A lysine on a helix of the target, a bacterial ParB domain protein nuclease, stood at the heart of this site, with acidic side chains from a nanobody's CDR1 and CDR3 loops gathered around its positive charge.

Target sequence: MNIFIKDILSIQPSQLYINKEKLGRVNKYLDSVNIEDINPLPIKKIGNNIFFTDGHTRAYALYKRGIRKIKVYWDKDDLDWDFYLNCVCLCKEEKIYSIKDLEDKIVDPEDYFELWIKRCEKMYDDLKASSN

Starting nanobody: QVQLVEYGGGSVQAGGYLRLSCVASGSIFIDNIAGWYRQAPGKERELVASIGVVGNTNYADSVKGRFTISRDNAKNTVYLQMNSLKPEDTAVYYCAAIDTDINGLAYWGQGTQVTVSS

A model of the two together, with the target as the first chain:
């Protein structure tokens, strides 16, 4: 795993909402650790898009703590990149271009499920049904 | 405090079925990986099945085709349907939630006994 430093605001989100309850747990965790002990965040480059593949809640929490330079690594997992690119597209349509843009997207768990998780499940199923 | 509680364990004859459920006290399963693990006496705890946030599943080779993991996010519950049970499936079954935003921190249930007799 090759770890390097990027500006947190230079990375495109692939998640449109932040679960408020999870943010609370992540904040408690961050209060209890040294910054140096935080695992790097996974990112992917496809075409002109460099985006987070995971860790949006932690990235947002770090941003709110004034952290701008973060440890990242290229995600080498064999993930569904069509699904991720659709998620990136949805974020851009809502003018979410960096983690700071998620400030108005922090929602309670019920809304997170209704507005994001159900949407993701349908999108994933639709892509699986149309793959040929 | 996050709490996970397993239900549905018990004793059955080989070839039988059981359905385990794991209920969380918070919304832990909504955006975390969920999984079922098992530990037989004298053995290491092993992964049985996992389900990712978008419903992607993974199974141990020993249970593929016989076990099905699923989740109901509205009920904050994860299930394991166990069909065609074998004596080798006898173990304590634990549910877990894995939070990748907290360095892969796992929240564990207390476990439920599954006993399969020949």
């Amino acid at each position: 795993m090759n770890i390097f430093i990027k500006d947190i605001l230079s990375i495109q989100p692939s998640q449109l909402y932040i679960n408020k309850e999870k943010l609370g747990r992540v904040n408690k965790y961050l209060d209890s650790v040294n910054i140096e002990d935080i695992n790097p965040l996974p990112i992917k480059k496809i075409g002109n898009n460099i985006f987070f593949t995971d860790g949006h809640t932690r990235a947002y929490a770090l941003y709110k703590r004034g952290i701008r330079k973060i440890k990242v690594y290229w995600d080498k997992d064999d993930l569904d990149w069509d699904f991720y690119l659709n998620c990136v597209c949805l974020c851009k349509e809502e003018k979410i271009y960096s983690i700071k843009d998620l400030e108005d997207k922090i929602v309670d768990p019920e809304d997170y499920f209704e507005l994001w998780i159900k949407r993701c499940e349908k999108m994933y199923d639709d892509l699986k049904a149309s793959s040929n | 405090q996050v709490q996970l509680v397993e239900y549905g364990g018990g004793s059955v004859q080989a070839g039988g079925y059981l359905r385990l459920s794991c209920v969380a006290s918070g919304s832990i399963f909504i955006d975390n990986i969920a999984g079922w693990y098992r530990q037989a006496p004298g053995k290491e705890r092993e992964l049985v099945a996992s389900i990712g946030v978008v419903g992607n599943t993974n199974y141990a080779d020993s249970v593929k085709g016989r076990f099905t993991i699923s989740r109901d996010n509205a009920k904050n519950t994860v299930y394991l349907q166990m069909n065609s049970l074998k004596p080798e499936d006898t173990a304590v079954y634990y549910c877990a939630a894995i939070d990748t935003d907290i360095n892969g921190l796992a929240y564990w249930g207390q476990g439920t006994q599954v006993t399969v007799s020949s």

That lysine was target Lys22, counting sequentially along each chain rather than by an antibody scheme. All structures and binding effects here were computed, not measured. Each step mutated the template, the best design up to that point.

## Step 1: CDR1 and CDR3

Basically, Asp31Glu/Asp99Asn/Asn103Phe/Tyr107Phe pushed predicted binding sharply downward. Binder Asp31 and Asp99 had formed salt bridges with target Lys22, while Asn103 had hydrogen-bonded to target Tyr29, Asn39 and Arg58. Disturbing this polar network may have been costly, but the variant could not be placed reliably.

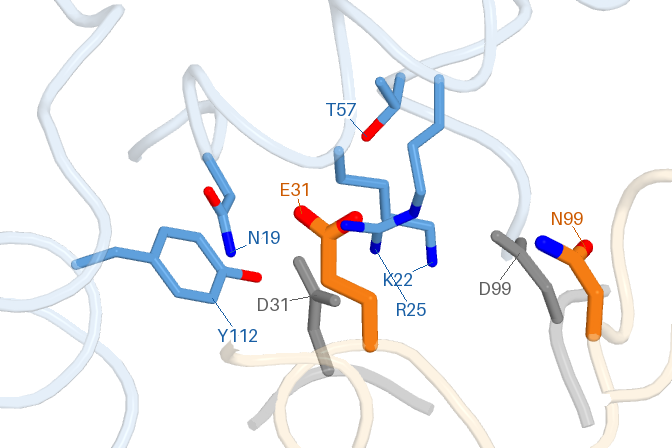
Asp31Glu/Asp99Asn laid onto the earlier pose, with old side chains gray, new ones orange and target residues, including Asn19, Lys22 and Arg25, blue. In every panel, a dashed line is a polar contact in that particular model; the discussion ignores those that don't recur across predictions.

## Step 2: Arginine and leucine

The Asp31Arg/Ile102Leu form was predicted to grip the target far less tightly. No dependable structure emerged. Arginine would bring a positive charge beside target Lys22, a plausible source of repulsion, though leucine may also have upset the fit of position 102 against target Arg25, Val26 and Tyr29.

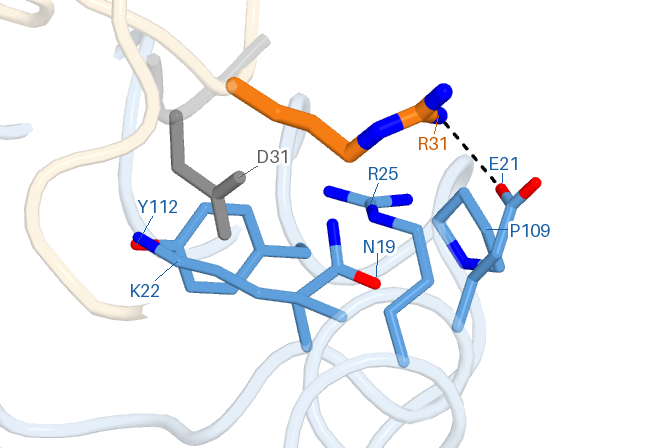
Asp31Arg with target Asn19, Lys22, Arg25 and Tyr112.

## Step 3: Positions 30 and 56

The modelled interaction of the Ile30Leu/Asn56Thr variant gained strength, making it the new template. Isoleucine had rested against target Tyr112, and leucine reached Phe113 as well. Its branch lies farther from the backbone, which may suit this aromatic patch. Position 56 only grazed target Tyr124 before and after, while the binder's framework gained packing against target Phe113 and Ile117.

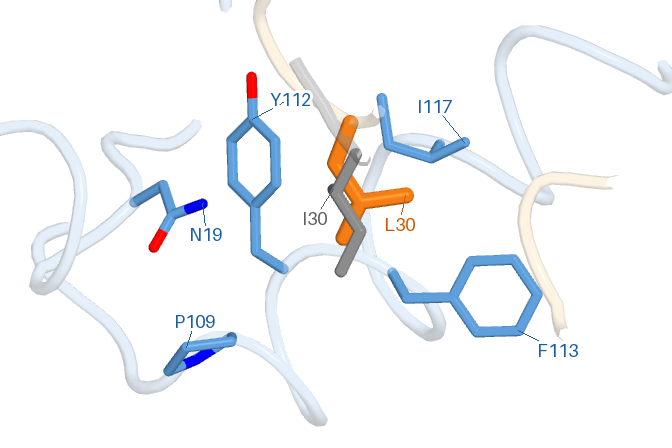
Ile30Leu with target Pro109, Tyr112, Phe113 and Ile117.

## Step 4: CDR1 and position 102

The Ile28Pro/Leu30Asn/Asp31Glu/Ile102Lys change seemed to hurt predicted binding badly. It replaced binder Leu30 on the aromatic patch, along with Ile28 and Ile102 against target Arg25. Lost hydrophobic packing and a lysine near that arginine were possible causes, with no credible pose to confirm either.

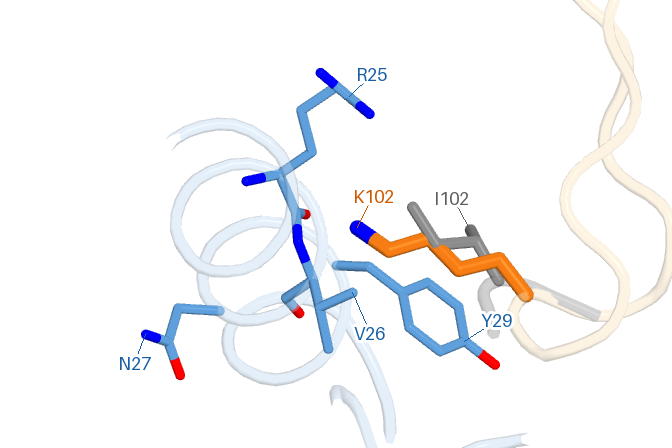
Ile102Lys laid onto the earlier pose, with target Arg25, Val26 and Tyr29.

## Step 5: Three polar positions

Ser27Gly/Asp31Leu/Asn103Tyr drove computed binding steeply down. In the template, Ser27 had hydrogen-bonded to target Asn19 and Glu21, Asp31 to target Asn19 and Tyr112, and Asn103 to target Tyr29 and Asn39. Glycine and leucine cannot make side-chain hydrogen bonds, a possible explanation, although the new arrangement was unresolved.

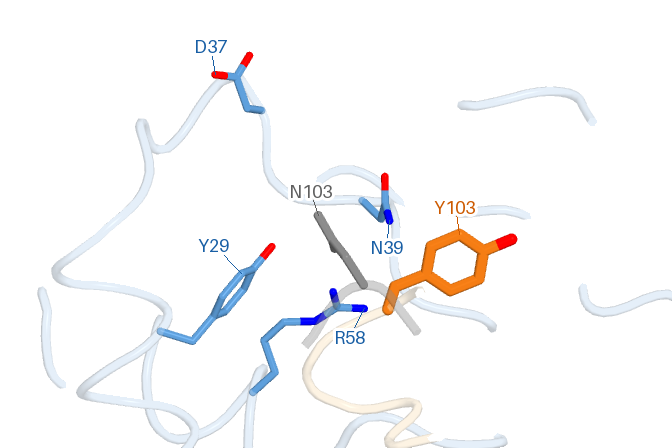
Asn103Tyr with target Tyr29, Asn39 and Arg58.

## Step 6: Aromatic rings

The Asp31Trp/Asn32Tyr/Val54Trp/Ile102His form was expected to hold the target much more loosely. Rings entered every CDR, including where binder Val54 had nestled against target Phe83 and Tyr124. Their bulk may have crowded the interface, but the pose was too uncertain to tell.

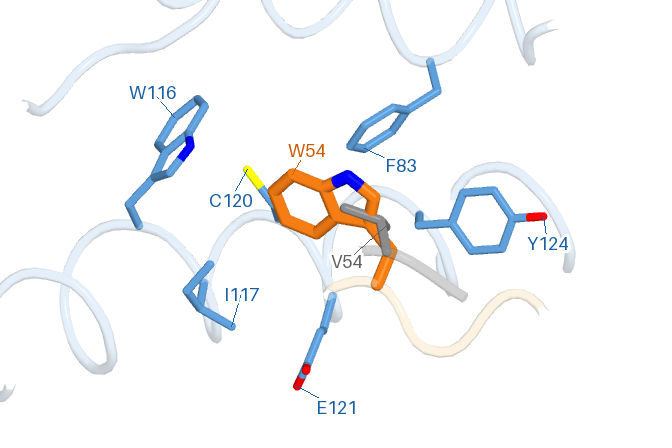
Val54Trp with target Phe83, Cys120 and Tyr124.

## Step 7: Positions 27 and 31

The Ser27Leu/Asp31Arg variant lost much of the template's predicted strength. It found no convincing placement. Leucine lacked the hydroxyl that serine had offered near target Asn19 and Glu21, and arginine again reversed the charge facing target Lys22, so either could have contributed.

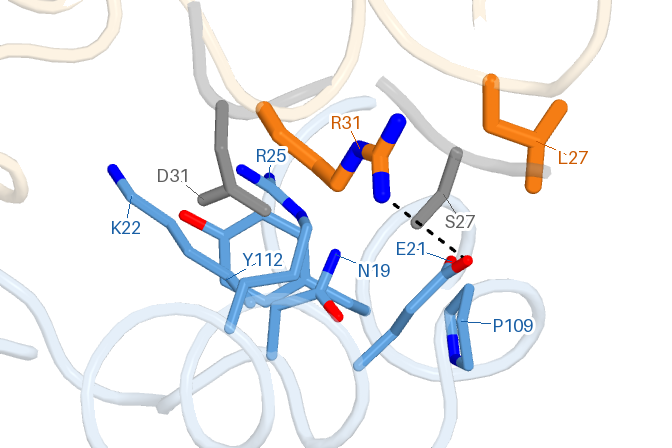
Ser27Leu/Asp31Arg with target Asn19, Glu21, Lys22 and Pro109.

## Step 8: Neighbours in CDR1

The Leu30Arg/Asp31Asn change appeared to do serious harm to modelled binding. Asparagine kept roughly the shape of aspartate without its charge, while arginine put a charge where leucine had covered target Tyr112 and Phe113. Neither could be singled out, and the new contacts remained uncertain.

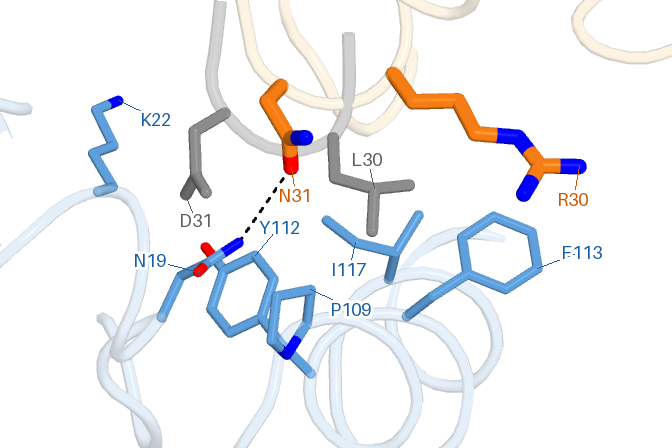
Leu30Arg/Asp31Asn with target Lys22, Tyr112 and Phe113.

## Step 9: CDR1 and position 100

Basically, Ser27Ala/Leu30Thr/Asp31Glu/Thr100Val moved predicted binding downward. Binder Glu31 still engaged target Asn19 and Lys22, but no longer Tyr112. Ala27 made no lasting contact, and Thr30 merely brushed target Phe113 and Ile117. Val100 traded a hydrogen bond to target Asp54 for packing and a backbone bond to target Arg58. The new CDR3 contacts apparently did not offset the losses.

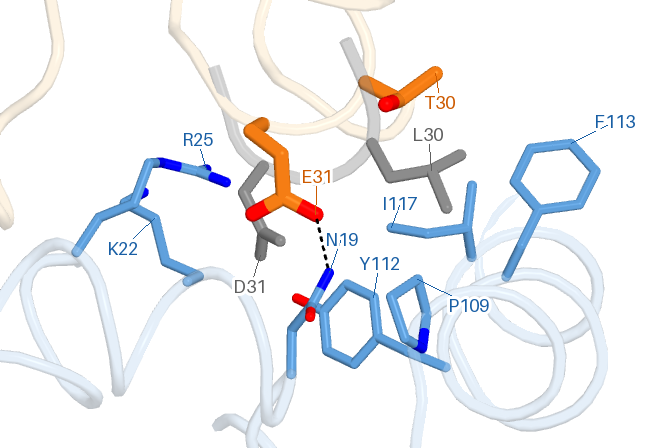
Leu30Thr/Asp31Glu with target Asn19, Lys22, Tyr112 and Phe113.

## Step 10: Position 31 and CDR2

The Asp31Gly/Thr56Arg/Thr57Ala form gripped more tightly in the prediction and became the template. Gly31 retained only a backbone hydrogen bond to target Lys22, and Ala57 made no stable contact. The long Arg56, however, reached target loop residue Asp78, forming a salt bridge and bonding to its backbone. That new attachment plausibly outweighed what CDR1 gave up.

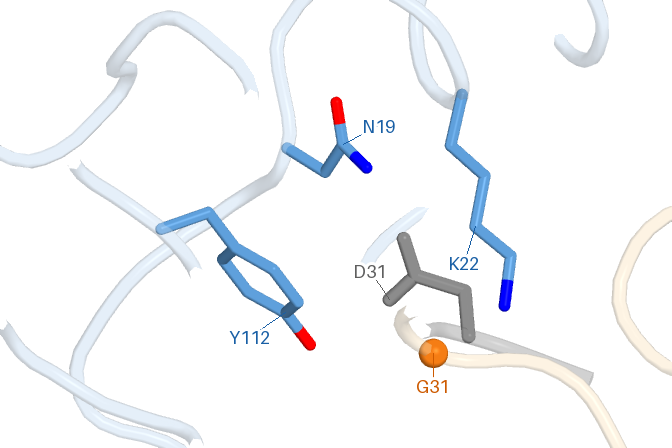
Asp31Gly with target Asn19, Lys22 and Tyr112.

## Step 11: Two glycines

The computed interaction of the Gly31Asp/Gly52Pro variant gained strength, and both mutations were carried forward. Binder Asp31 recovered its hydrogen bonds to target Asn19 and Tyr112 and its packing against Lys22, now with Arg56 also in place. Pro52 had no persistent contact, but it may have stiffened CDR2, where neighbouring Val53 began to lean on target Ile117.

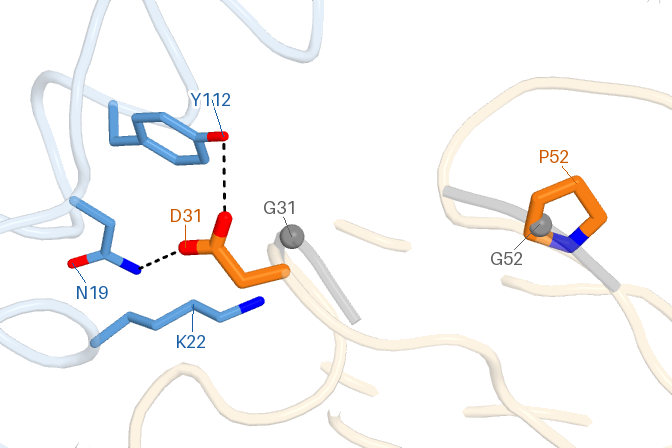
Gly31Asp/Gly52Pro with target Asn19, Lys22 and Tyr112.

## Step 12: Across two loops

The Phe29Leu/Ala34Gly/Asp99Glu/Gly104Asn change seemed to help predicted binding, and the whole set entered the template. Of these positions, only 99 consistently met the target. Aspartate had paired with target Lys22, whereas the longer glutamate lay along that lysine and formed a salt bridge with target Arg25. The extra reach may have helped. Elsewhere, binder Leu30 picked up target Pro109, and Ser27 shed some hydrogen bonding.

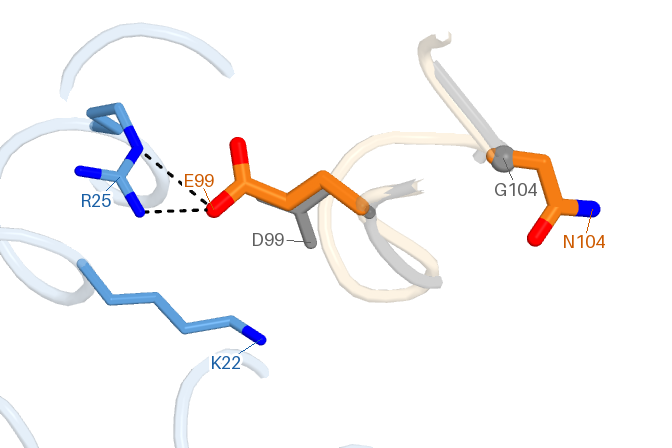
Asp99Glu/Gly104Asn with target Lys22 and Arg25.

## Step 13: Positions 101 and 103

Asp101Gly/Asn103Lys sent modelled binding far downward. Binder Asp101 had tucked against target Lys22, Gly55 and Arg58, pairing with the lysine and bonding to the arginine's backbone. Glycine left almost no contact there, and Lys103 lost asparagine's hydrogen bond to target Asn39. CDR1 also lost bonds to target Lys22, suggesting that the loops supported each other.

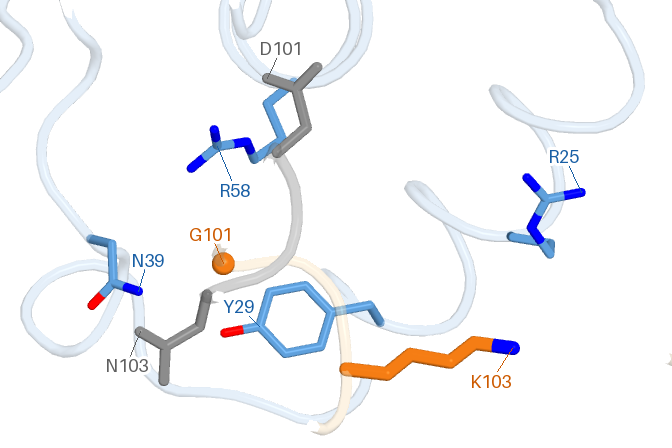
Asp101Gly/Asn103Lys, with the old binder laid onto the new pose beside target Tyr29, Asn39 and Arg58.

## Step 14: Glutamine and histidine

The Gly55Gln/Asp101His form had a much weaker predicted grip. Both newcomers made hydrogen bonds, Gln55 to the backbone of target Asp80 and His101 to target Asp54. Yet binder positions 31 and 101 lost their salt bridges to target Lys22, as did Arg56 to target Asp80. The new bonds were probably poor substitutes for those charge pairs.

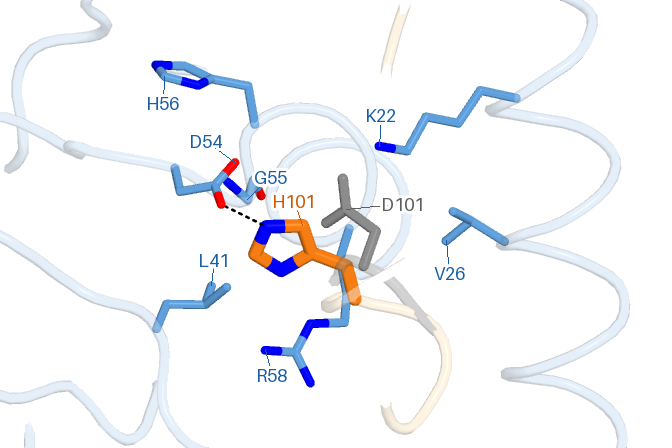
Asp101His with target Lys22, Asp54, Gly55 and Arg58.

## Step 15: Positions 31 and 55

The Asp31His/Gly55Leu variant lost considerable computed strength against the template. His31 hydrogen-bonded to target Lys22 and Tyr112, but gave up the salt bridge and the bond to target Asn19. Leu55 gained packing against target Phe83, Tyr84 and Tyr124. As with glutamine there, binder Arg56 lost its bridge to target Asp80, hinting that glycine helped to position it.

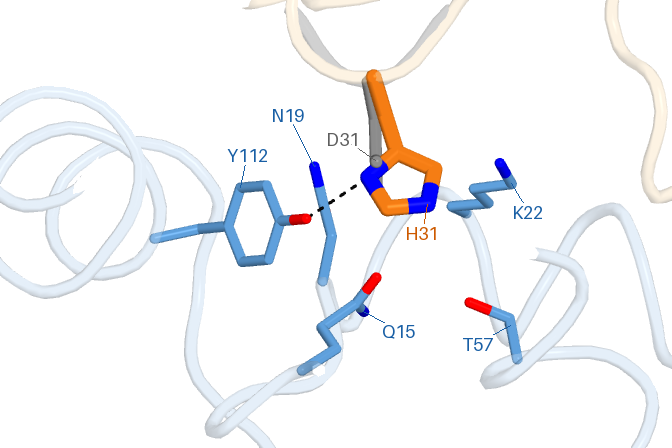
Asp31His with target Asn19, Lys22 and Tyr112.

## Step 16: Two hydrophobic positions

The Leu30Asp/Ile102Ser change seemed to do little to predicted binding, so the template stayed. Asp30 only skimmed the target, and Ser102 kept packing against target Tyr29 but not Arg25 or Val26. New hydrogen bonds, from binder Ser27 to target Arg25 and binder Asn103 to target Tyr29, may have compensated, though the contacts did not fully explain this tolerance.

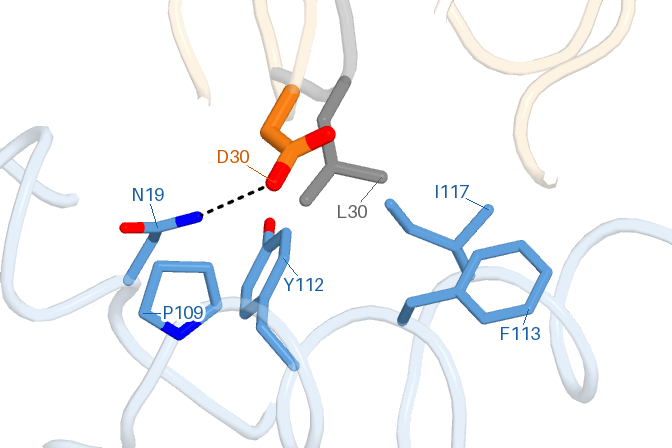
Leu30Asp with target Pro109, Tyr112 and Phe113.

## Step 17: Position 30 and CDR2

Basically, Leu30Ile/Val54Pro/Arg56Gln pushed expected binding a long way down. Neutral Gln56 lost the salt bridges to target Asp78 and Asp80, Ile30 sat loosely on the aromatic patch, and Pro54 kept most of valine's packing. The missing charge was a likely contributor, consistent with step 10.

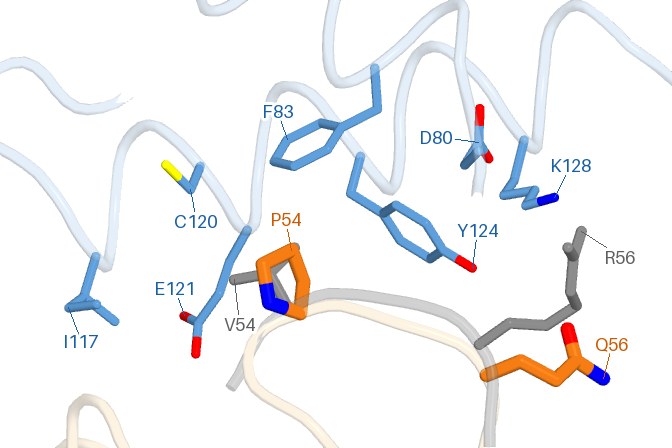
Val54Pro/Arg56Gln with target Asp80, Phe83, Tyr124 and Lys128.

## Step 18: Neighbours in CDR3

The Glu99Asp/Thr100Ser form was predicted to grip less tightly. Asp99 paired with target Lys22 instead of Arg25. Ser100 kept the hydrogen bond to target Asp54, but its backbone no longer bonded to target Arg58. This mirrored step 12 and again suggested that reach mattered at position 99.

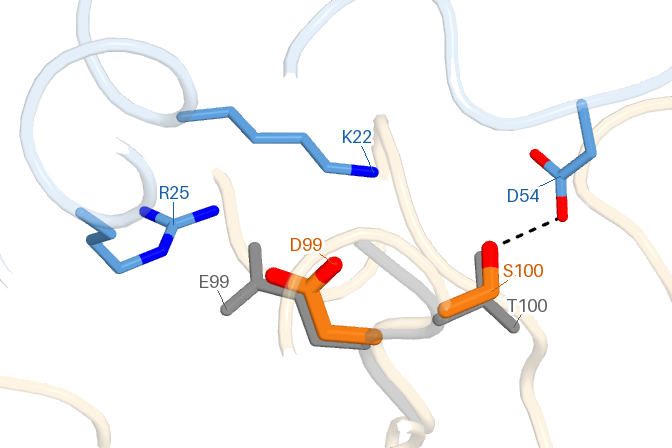
Glu99Asp/Thr100Ser with target Lys22, Arg25 and Asp54.

## What this target wants

The best design came from step 12 and was predicted to bind far better than the start, with a confidently modelled interface. It carried Phe29Leu/Ile30Leu/Ala34Gly/Gly52Pro/Asn56Arg/Thr57Ala/Asp99Glu/Gly104Asn.

Final nanobody: QVQLVEYGGGSVQAGGYLRLSCVASGSILLDNIGGWYRQAPGKERELVASIPVVGRANYADSVKGRFTISRDNAKNTVYLQMNSLKPEDTAVYYCAAIETDINNLAYWGQGTQVTVSS

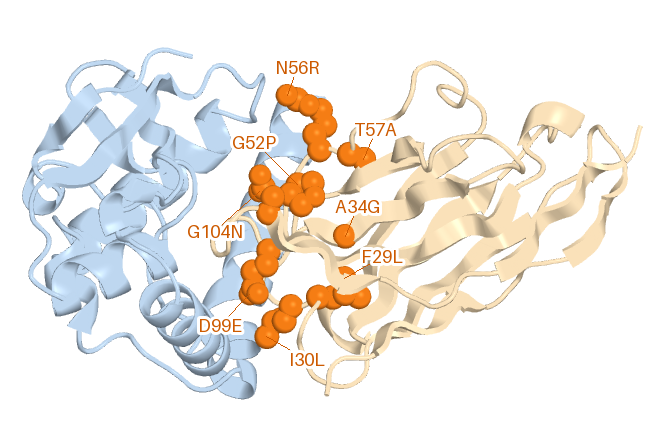
The final complex, with the target pale blue, the binder pale orange and side chains that differ from the start as orange spheres.

Mutations always came in groups, so individual preferences remained inferences. The predictions favored complementary charges: binder Asp31 and Asp101 around target Lys22, Glu99 reaching target Arg25, and Arg56 facing target Asp78 and Asp80. They also favored keeping polar Thr100 and Asn103 as partners for target Asp54 and Asn39.

Hydrophobic packing came from binder Leu30 on target Tyr112 and Phe113, Val54 against target Phe83 and Tyr124, and Ile102 beside target Val26 and Tyr29, although one polar pair at 30 and 102 was tolerated.

The predictions argued against designs with positive or bulky residues at binder position 31, a larger side chain replacing Gly55, or neutral replacements for Arg56 and Asp101. Above all, they favored acids facing the target's basic patch and an arginine long enough to reach its acidic loop.